The target was a Trm112p-like protein from Bacteroidota.

Target sequence: MRMETIAKLCCPFDKEELDLTILSQDLSGNVLEGILHCKTCKRIYPIIKGIPIMSPDEYREKKYEQPMLDAFAERGKLLVRSK

Starting antibody Fv, numbered sequentially along its heavy (H:) and light (L:) chains: VH: EVQLVESGGGLVQPGGSLRLSCAASGFLFSAKYMNWVRQAPGKGLEWVGEIRGKGRSYTTHYAESVKGRFTISRDDSKNSLYLQMNSLKTEDTAVYYCARRKRIIVLPPGGNHYYVPWGQGTTVTVSS VL: DIVMTQTPLSLSVTPGQPASISCKSSQSLDELLPFSYLNWVLQKPGQSPQRLIYELLSQLSGVPDRFSGSGSGTDFTLKISRVEAEDVGVYYCMQSYDYYTFGQGTKLEIK

Backbone model:
């Protein structure tokens, strides 16, 4: 997903500005993996293969999303620690 | 590419009013929360207030030191942020900066990092 | 309001020696580990403020590797591994969890 497109996204629940953590990009700077986070409602929207998973709560399956979010958090710790 | 340019500062007497402007470019202004920050001569940085975007009905929040005297507004069609300052006090003498709330973190080394420089600010002097 | 408390308020360092600045917040700034809503801002003499450390990441574009941020919860530290003459200025911690608030600033000087 292009950075310009991501910059237009807001929280689908409360319309707050989203925080972005980029885990990987392609050579053109498109975000392939990342985390969008609403600090007001605390919802987390992963970006997987360039697609943000921003479905309403009733279509979200935390059972399948939580392991992926845990893996992203662990990758973030490793990258920050190595600095 | 991203620029924030403050203007409208000047000399004013205590009890007077002044309106500051901030011109924004290089980003989608309407989608971003905007802030005012000030620095009195020889003092530290002090947050003044924030205005939210259209999706949050342009709600504002202010530091206690300026509540009831200062009003933040914006005009998204002009990419402009404003600070209306009323009942000015000598304590309001400062350089005033506008700032964008930006929340982009890049973890891989060598990735594009987003840095929003602060402008040079606009100076307000409240003096009898 | 979240109160930020910096120590020390003034620091005089021999060039080449390390420096450390502490920042404490009145409530947790953690949200999504390993990231906290704590930033470090440097204002060099006669210049506008600039952000050094964005939410505990040790590096923004153009920030020297000798600067590093650490901490979590309410306790945070900025370290400079080897202070250089260009590092003089006032260092502020800034929370961005709930609006902004700044610490009092730490003036870094060279002996």
């Amino acid at each position: 997903m292009r950075m310009e497109t991501i910059a237009k996204l807001c929280c689908p629940f409360d319309k707050e500005e989203l925080d972005l953590t980029i885990l990987s990009q392609d050579l053109s700077g498109n975000v392939l993996e990342g985390i969008l986070h609403c600090k007001t409602c605390k919802r987390i929207y992963p970006i997987i293969k360039g697609i943000p998973i921003m479905s309403p709560d009733e279509y979200r399956e935390k059972k399948y999303e939580q392991p992926m979010l845990d893996a992203f958090a662990e990758r973030g710790k490793l990258l920050v620690r190595s600095k | 590419e991203v620029q924030l340019v403050e203007s409208g500062g000047g000399l004013v007497q205590p009890g007077g009013s002044l309106r500051l402007s901030c011109a924004a470019s290089g980003f989608l202004f309407s989608a971003k929360y905007m802030n005012w920050v000030r620095q009195a001569p020889g003092k530290g940085l002090e947050w003044v207030g924030e205005i939210r975007g259209k999706g949050r009905s342009y709600t504002t929040h202010y530091a206690e030191s300026v509540k009831g005297r200062f009003t933040i507004s914006r005009d998204d069609s002009k990419n402009s942020l404003y600070l209306q300052m009323n009942s000015l006090k000598t304590e309001d003498t400062a350089v005033y900066y506008c700032a964008r709330r930006k929340r982009i973190i890049v973890l891989p080394p060598g990735g594009n990092h987003y840095y929003v420089p602060w402008g040079q600010g606009t100076t307000v002097t409240v003096s009898s | 309001d979240i109160v930020m408390t910096q120590t020390p308020l003034s620091l005089s360092v021999t060039p080449g020696q390390p420096a450390s600045i502490s920042c404490k917040s009145s409530q947790s700034l953690d949200e999504l580990l390993p990231f906290s809503y704590l930033n470090w801002v440097l204002q060099k003499p006669g210049q506008s403020p600039q952000r050094l450390i964005y939410e505990l990441l040790s590096q923004l574009s153009g920030v020297p590797d000798r600067f590093s941020g650490s901490g979590s919860g309410t306790d945070f530290t900025l370290k400079i591994s080897r202070v250089e003459a260009e590092d003089v200025g006032v260092y502020y911690c800034m929370q961005s969890y709930d609006y902004y608030t700044f610490g009092q600033g730490t003036k870094l000087e060279i002996k």

All structures and outcomes here are a model's predictions, unverified by experiment.

## Candidate 1

L:Leu32 to Phe, L:Leu33 to Phe and L:Leu56 to Ile: favorable for predicted binding. In CDR-L1, L:Phe32 kept target Ile44 and added Leu69, while L:Phe33 settled against target Ile35 and Ala73, where leucine had only grazed Ala73. L:Ile56 newly reached target Val80. Fuller hydrophobic coverage probably helped, and all three edits entered the working design.

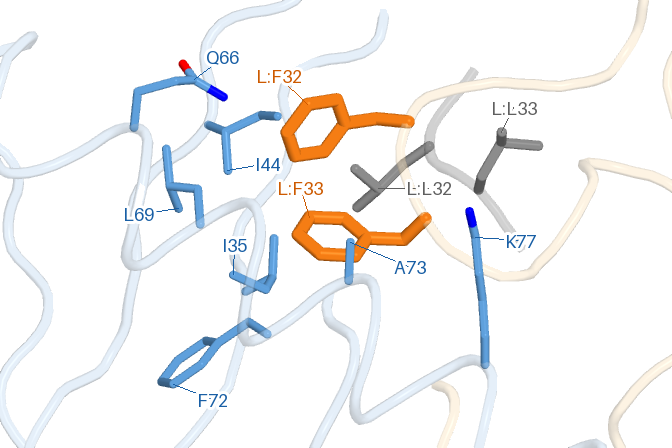
L:Leu32 to Phe and L:Leu33 to Phe (old side chains gray, new orange), with target Ile35, Ile44, Leu69 and Ala73 in blue. Throughout, dashed lines are the polar contacts of just the one model drawn; some don't hold up in repeat predictions, and the text doesn't count them.

## Candidate 2

With H:Arg101 to Tyr and L:Pro34 to Asp, the modelled interaction was essentially unaffected. H:Tyr101 gave up a salt bridge to target Asp19 but removed a positive charge near Lys39, and L:Asp34 paired with target Lys77. Gains and losses may have cancelled, and neither edit was kept.

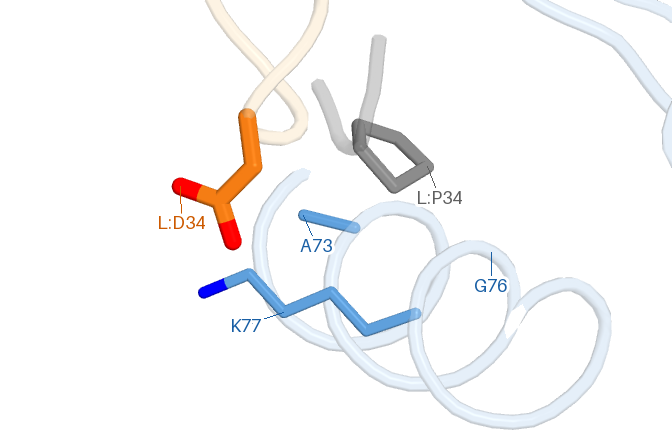
L:Pro34 to Asp, with target Ala73, Gly76 and Lys77.

## Candidate 3

For H:Val106 to Tyr and L:Tyr37 to Phe, predicted binding was lower. The complex could not be placed reliably, so the new contacts were unknown. Phenylalanine lacks the hydroxyl available to L:Tyr37 for its hydrogen bond with target His37, and tyrosine may have been too bulky for valine's place against target Ile22.

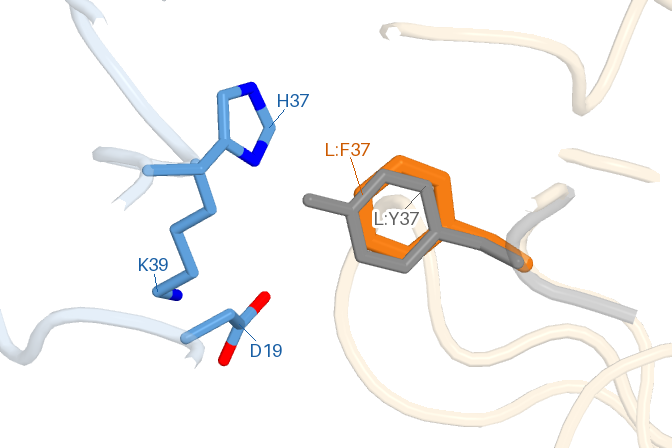
L:Tyr37 to Phe, with target Asp19, His37 and Lys39.

## Candidate 4

Introducing L:Phe33 to Val and L:Tyr37 to His brought a steep decline in predicted binding. No trustworthy structure emerged. The smaller side chains may have fallen short of their former target partners, Ile35 and Ala73 for L:Phe33, and His37 and Lys39 for L:Tyr37.

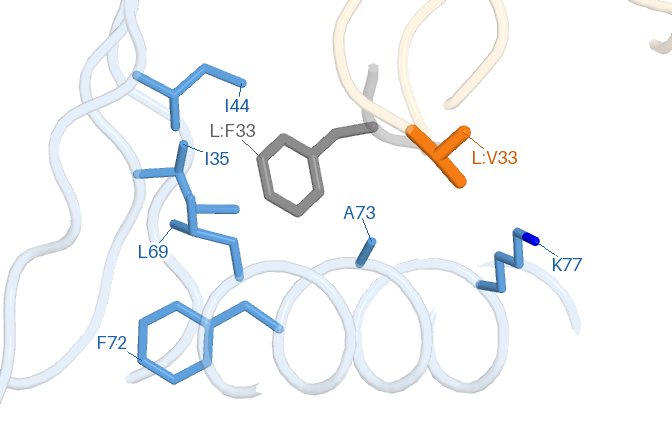
L:Phe33 to Val, with target Ile35, Phe72 and Ala73.

## Candidate 5

H:Pro108 to Leu, L:Phe33 to Ile and L:Tyr97 to Asp: strongly unfavorable in the prediction. The binding geometry was too uncertain to explain why. The edits put at risk proline's contact with target Leu23, the aromatic packing on target Ile35 and Ala73, and tyrosine's hydrogen bond to target Lys42.

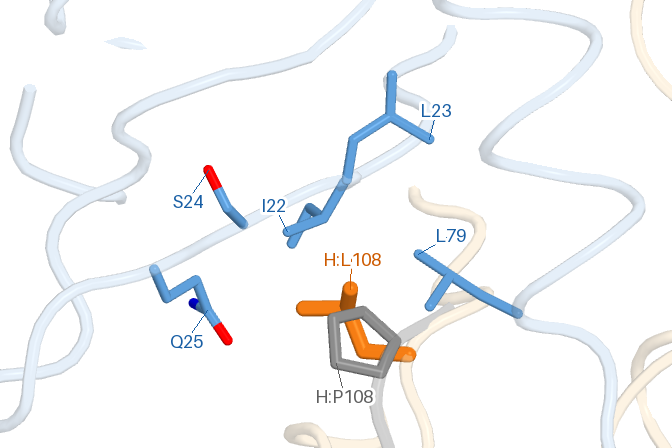
H:Pro108 to Leu, with target Ile22, Leu23 and Leu79.

## Candidate 6

With H:Arg103 to Asn and L:Leu57 to Pro, the modelled interaction was strongly favored. In CDR-H3, H:Asn103 retained arginine's contact with target Asp19 and backbone pairing with Leu20, adding contact with Glu17 and a hydrogen bond to the Leu18 backbone. A short amide plausibly suited this exposed main chain. In CDR-L2, L:Pro57 met target Val80 and Lys83, where leucine had made no lasting contact. Both edits were carried forward.

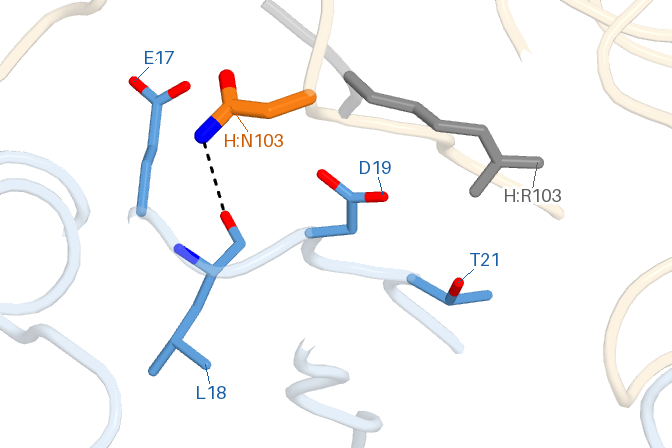
H:Arg103 to Asn, with target Glu17, Leu18 and Asp19.

## Candidate 7

For H:Leu28 to Pro and L:Phe33 to Pro, predicted binding was much lower. L:Phe33 had lain against target Thr21, Ile35, Phe72 and Ala73, whereas proline only brushed Ala73. H:Pro28 traded target Lys8 for Ala7, and H:Asn103 lost its bond to target Leu18. Uncovering the largely hydrophobic patch probably contributed.

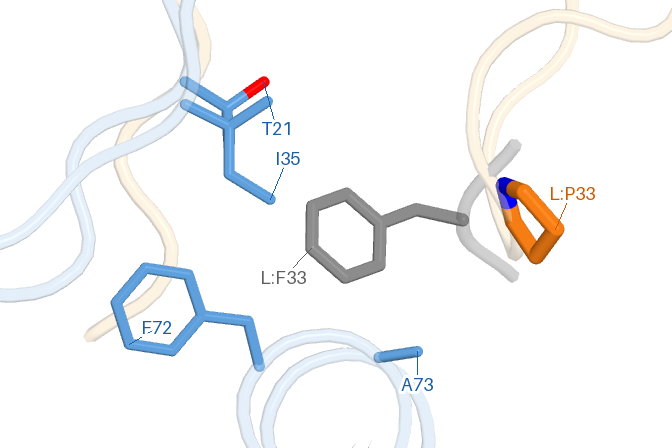
L:Phe33 to Pro, with target Thr21, Ile35, Phe72 and Ala73.

## Candidate 8

Introducing H:Ala31 to Asn and L:Pro57 to Gln improved predicted binding. Their own contacts did not explain this: H:Asn31 stayed peripheral, and L:Gln57 kept target Val80 but lost Lys83. The benefit may have been indirect, since H:Leu28 gained packing on target Ala7 and H:Lys32 bonded to its backbone. Both edits joined the working design.

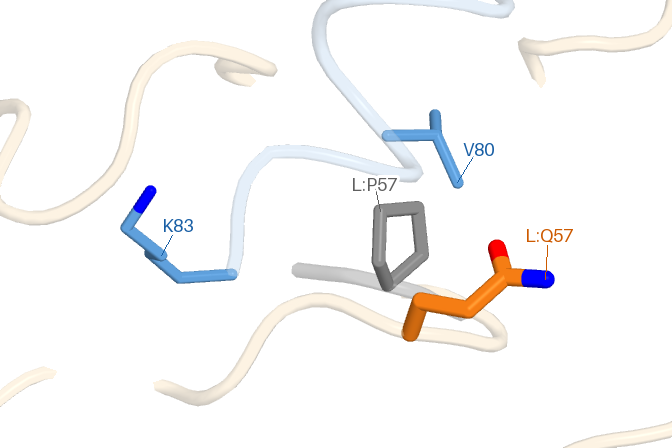
L:Pro57 to Gln, with target Val80 and Lys83.

## Candidate 9

H:Gly55 to Pro and L:Gln57 to Ser: unfavorable for computed binding. H:Pro55 found target Cys10, but its CDR-H2 neighbors H:Arg52 and H:Arg56 lost their salt bridges to target Glu16, perhaps because proline constrained the loop. The shorter L:Ser57 no longer held target Val80.

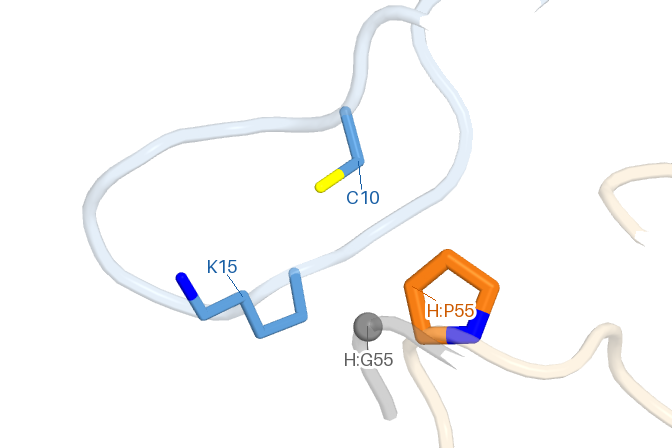
H:Gly55 to Pro, with target Cys10 and Lys15.

## Candidate 10

With H:Tyr33 to Asn, H:Arg56 to Lys and H:Tyr114 to Val, the modelled interaction was strongly disfavored. H:Asn33 still bonded to target Glu16 but let go of Glu17. H:Lys56 lost the salt bridge to target Glu16 despite keeping its charge. H:Val114 only skimmed target Met3, abandoning Ile22 and Gln25. Any of these losses could have mattered.

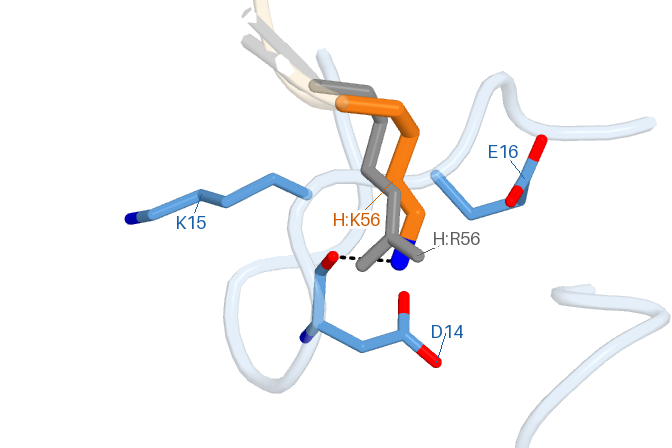
H:Arg56 to Lys, with target Asp14, Lys15 and Glu16.

## Candidate 11

For H:Asn103 to Lys and L:Gln57 to Val, expected binding was far lower. Lysine kept the backbone pairing with target Leu20 but lost Glu17 and the Leu18 hydrogen bond, and H:Tyr114 released target Ile22 and Gln25. L:Val57 still touched target Val80, so the visible losses lay on the heavy chain, though neither edit was tested alone.

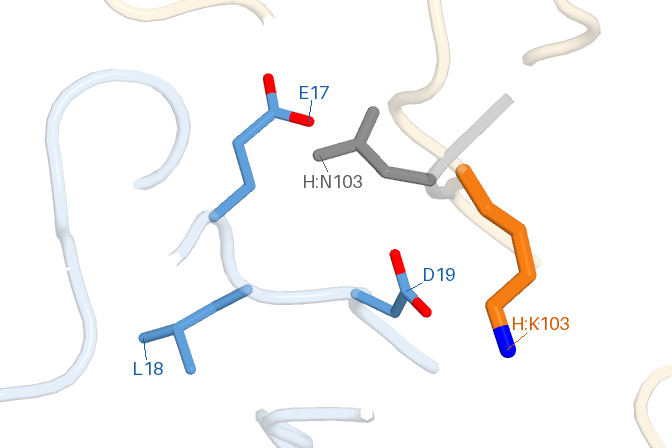
H:Asn103 to Lys, with target Glu17, Leu18 and Asp19.

## Candidate 12

Introducing H:Asn31 to Ala, L:Glu31 to Asp and L:Phe32 to Ser sharply reduced predicted binding. L:Asp31 preserved the salt bridge to target Lys42, but serine gave up the ring's packing against target His37, Lys39, Lys42 and Ile44, a likely cost. Beside the restored H:Ala31, H:Lys32 lost its bond to target Ala7.

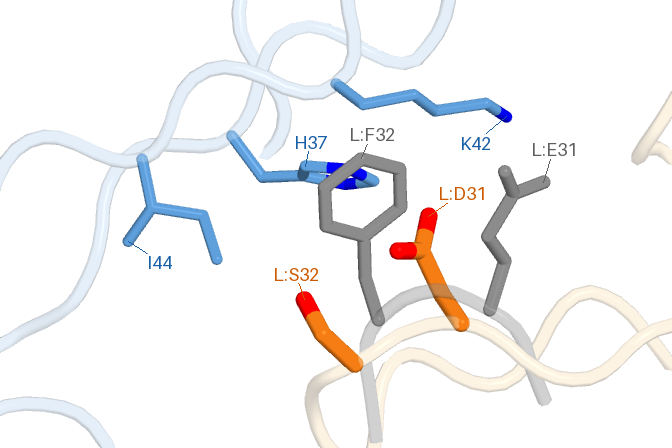
L:Phe32 to Ser and L:Glu31 to Asp, the old binder overlaid on the new pose, with target His37, Lys42 and Ile44.

## Candidate 13

H:Leu28 to Gln and H:Arg101 to Asn: very unfavorable for modelled binding. Glutamine loosened the packing on target Ala7 and Lys8, and neutral H:Asn101 lost the salt bridges to target Glu17 and Asp19. H:Arg100 and H:Lys102 paired with target Glu17 instead, apparently without making up the loss.

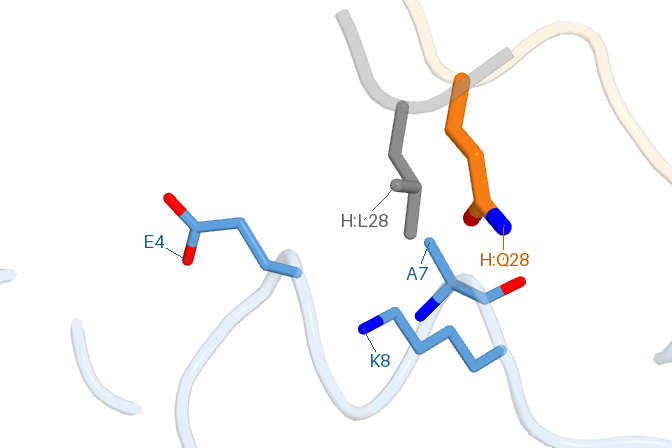
H:Leu28 to Gln, with target Glu4, Ala7 and Lys8.

## Candidate 14

With H:Asn103 to Lys, H:Leu107 to Asn and L:Phe32 to Val, the predicted interaction was heavily disfavored. H:Lys103 lost its hydrogen bonds to target Leu18 and Leu20, H:Asn107 lost packing on target Thr21 and Gly76, and L:Val32 retained only target Ile44. The binder shifted, possibly because several anchors weakened together.

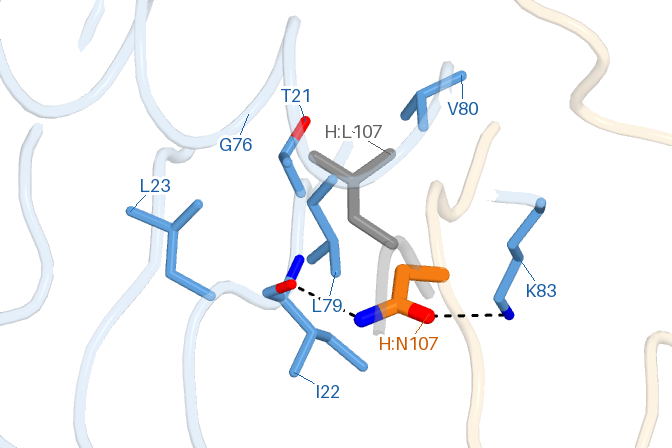
H:Leu107 to Asn, with target Thr21, Ile22, Gly76 and Leu79.

## Candidate 15

For H:Asn103 to Arg and L:Phe35 to Ser, computed binding was much lower. Restoring arginine removed the contacts with target Glu17 and Leu18, again suggesting that hydrogen-bond geometry mattered more here than positive charge. Serine also vacated the ring's place against target Asp19, Leu20 and His37.

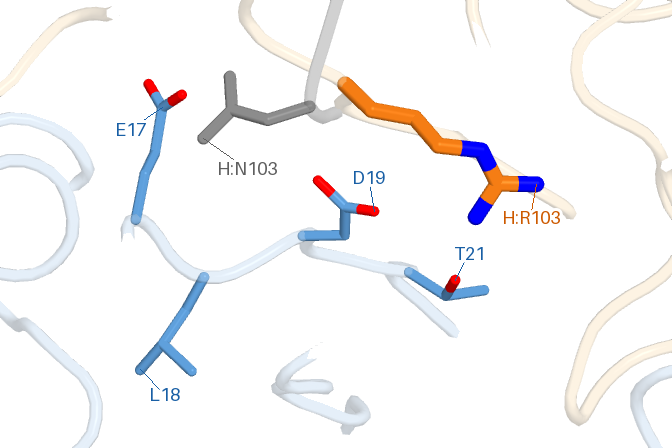
H:Asn103 to Arg, with target Glu17, Leu18 and Asp19.

## Candidate 16

Introducing H:Arg101 to Tyr and H:Pro108 to Val produced a large drop in predicted binding. Valine extended proline's contact with target Leu23 to Ile22 and Ser24, but tyrosine lost the salt bridges to target Glu17 and Asp19, and H:Asn103 released target Leu18. The same tyrosine was tolerated in candidate 2, so its cost may have depended on context, or the proline may have shaped the loop.

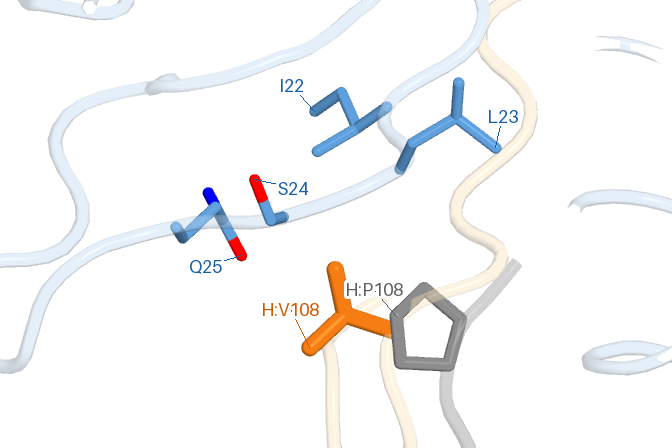
H:Pro108 to Val, with target Ile22, Leu23 and Ser24.

## Candidate 17

H:Tyr114 to Phe and L:Tyr97 to Gly: unfavorable for predicted binding. H:Phe114 lost both the hydrogen bond to target Gln25 and the packing on Met3 and Ile22, suggesting that the hydroxyl had helped position the ring. L:Gly97 made no bond to target Lys42 and scarcely met Lys39. Neither edit was kept.

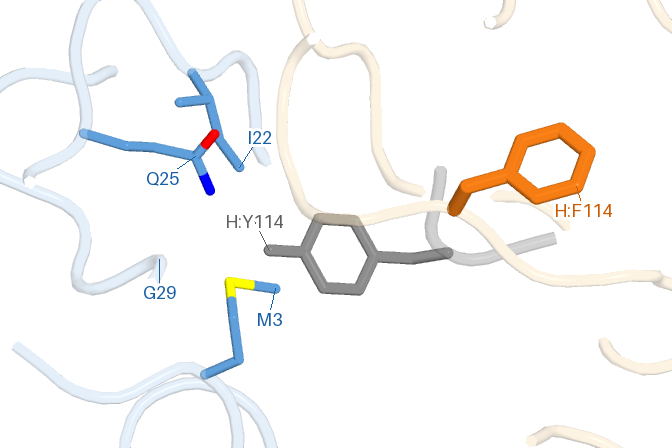
H:Tyr114 to Phe, with target Met3, Ile22 and Gln25.

## The final design

Candidate 8 was the best overall, with a confidently modelled interface and far better predicted binding than the start. Its net edits were H:Ala31 to Asn, H:Arg103 to Asn, L:Leu32 to Phe, L:Leu33 to Phe, L:Leu56 to Ile and L:Leu57 to Gln.

Final sequence: VH: EVQLVESGGGLVQPGGSLRLSCAASGFLFSNKYMNWVRQAPGKGLEWVGEIRGKGRSYTTHYAESVKGRFTISRDDSKNSLYLQMNSLKTEDTAVYYCARRKNIIVLPPGGNHYYVPWGQGTTVTVSS VL: DIVMTQTPLSLSVTPGQPASISCKSSQSLDEFFPFSYLNWVLQKPGQSPQRLIYEIQSQLSGVPDRFSGSGSGTDFTLKISRVEAEDVGVYYCMQSYDYYTFGQGTKLEIK

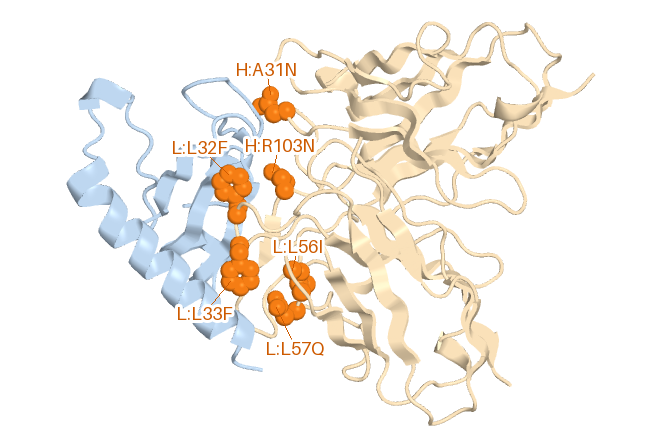
The final complex, target pale blue and binder pale orange, with side chains that differ from the start as orange spheres.

## What the predictions favored

The predictions favored a CDR-H3 paired backbone to backbone with the target strand at Leu20 and Ile22, through H:Asn103, H:Ile105 and H:Leu107. The best design combined a short amide at H:103 with nonpolar residues from H:104 to H:108 and a hydroxyl-bearing ring at H:114. Target Glu16, Glu17 and Asp19 were met by H:Tyr33 and arginines at H:52, H:56 and H:101.

On the light chain, they favored phenylalanines at L:32, L:33 and L:35 for broad packing, tyrosines at L:37 and L:97 for hydrogen bonds, an acid at L:31 facing target Lys42, and glutamine at L:57 against target Val80.

Candidates that shrank these aromatics, put lysine or arginine at H:103, or introduced proline at H:28, H:55 or L:33 were predicted to bind worse. Those edits look best avoided, although every candidate combined edits and each single-position preference remains an inference.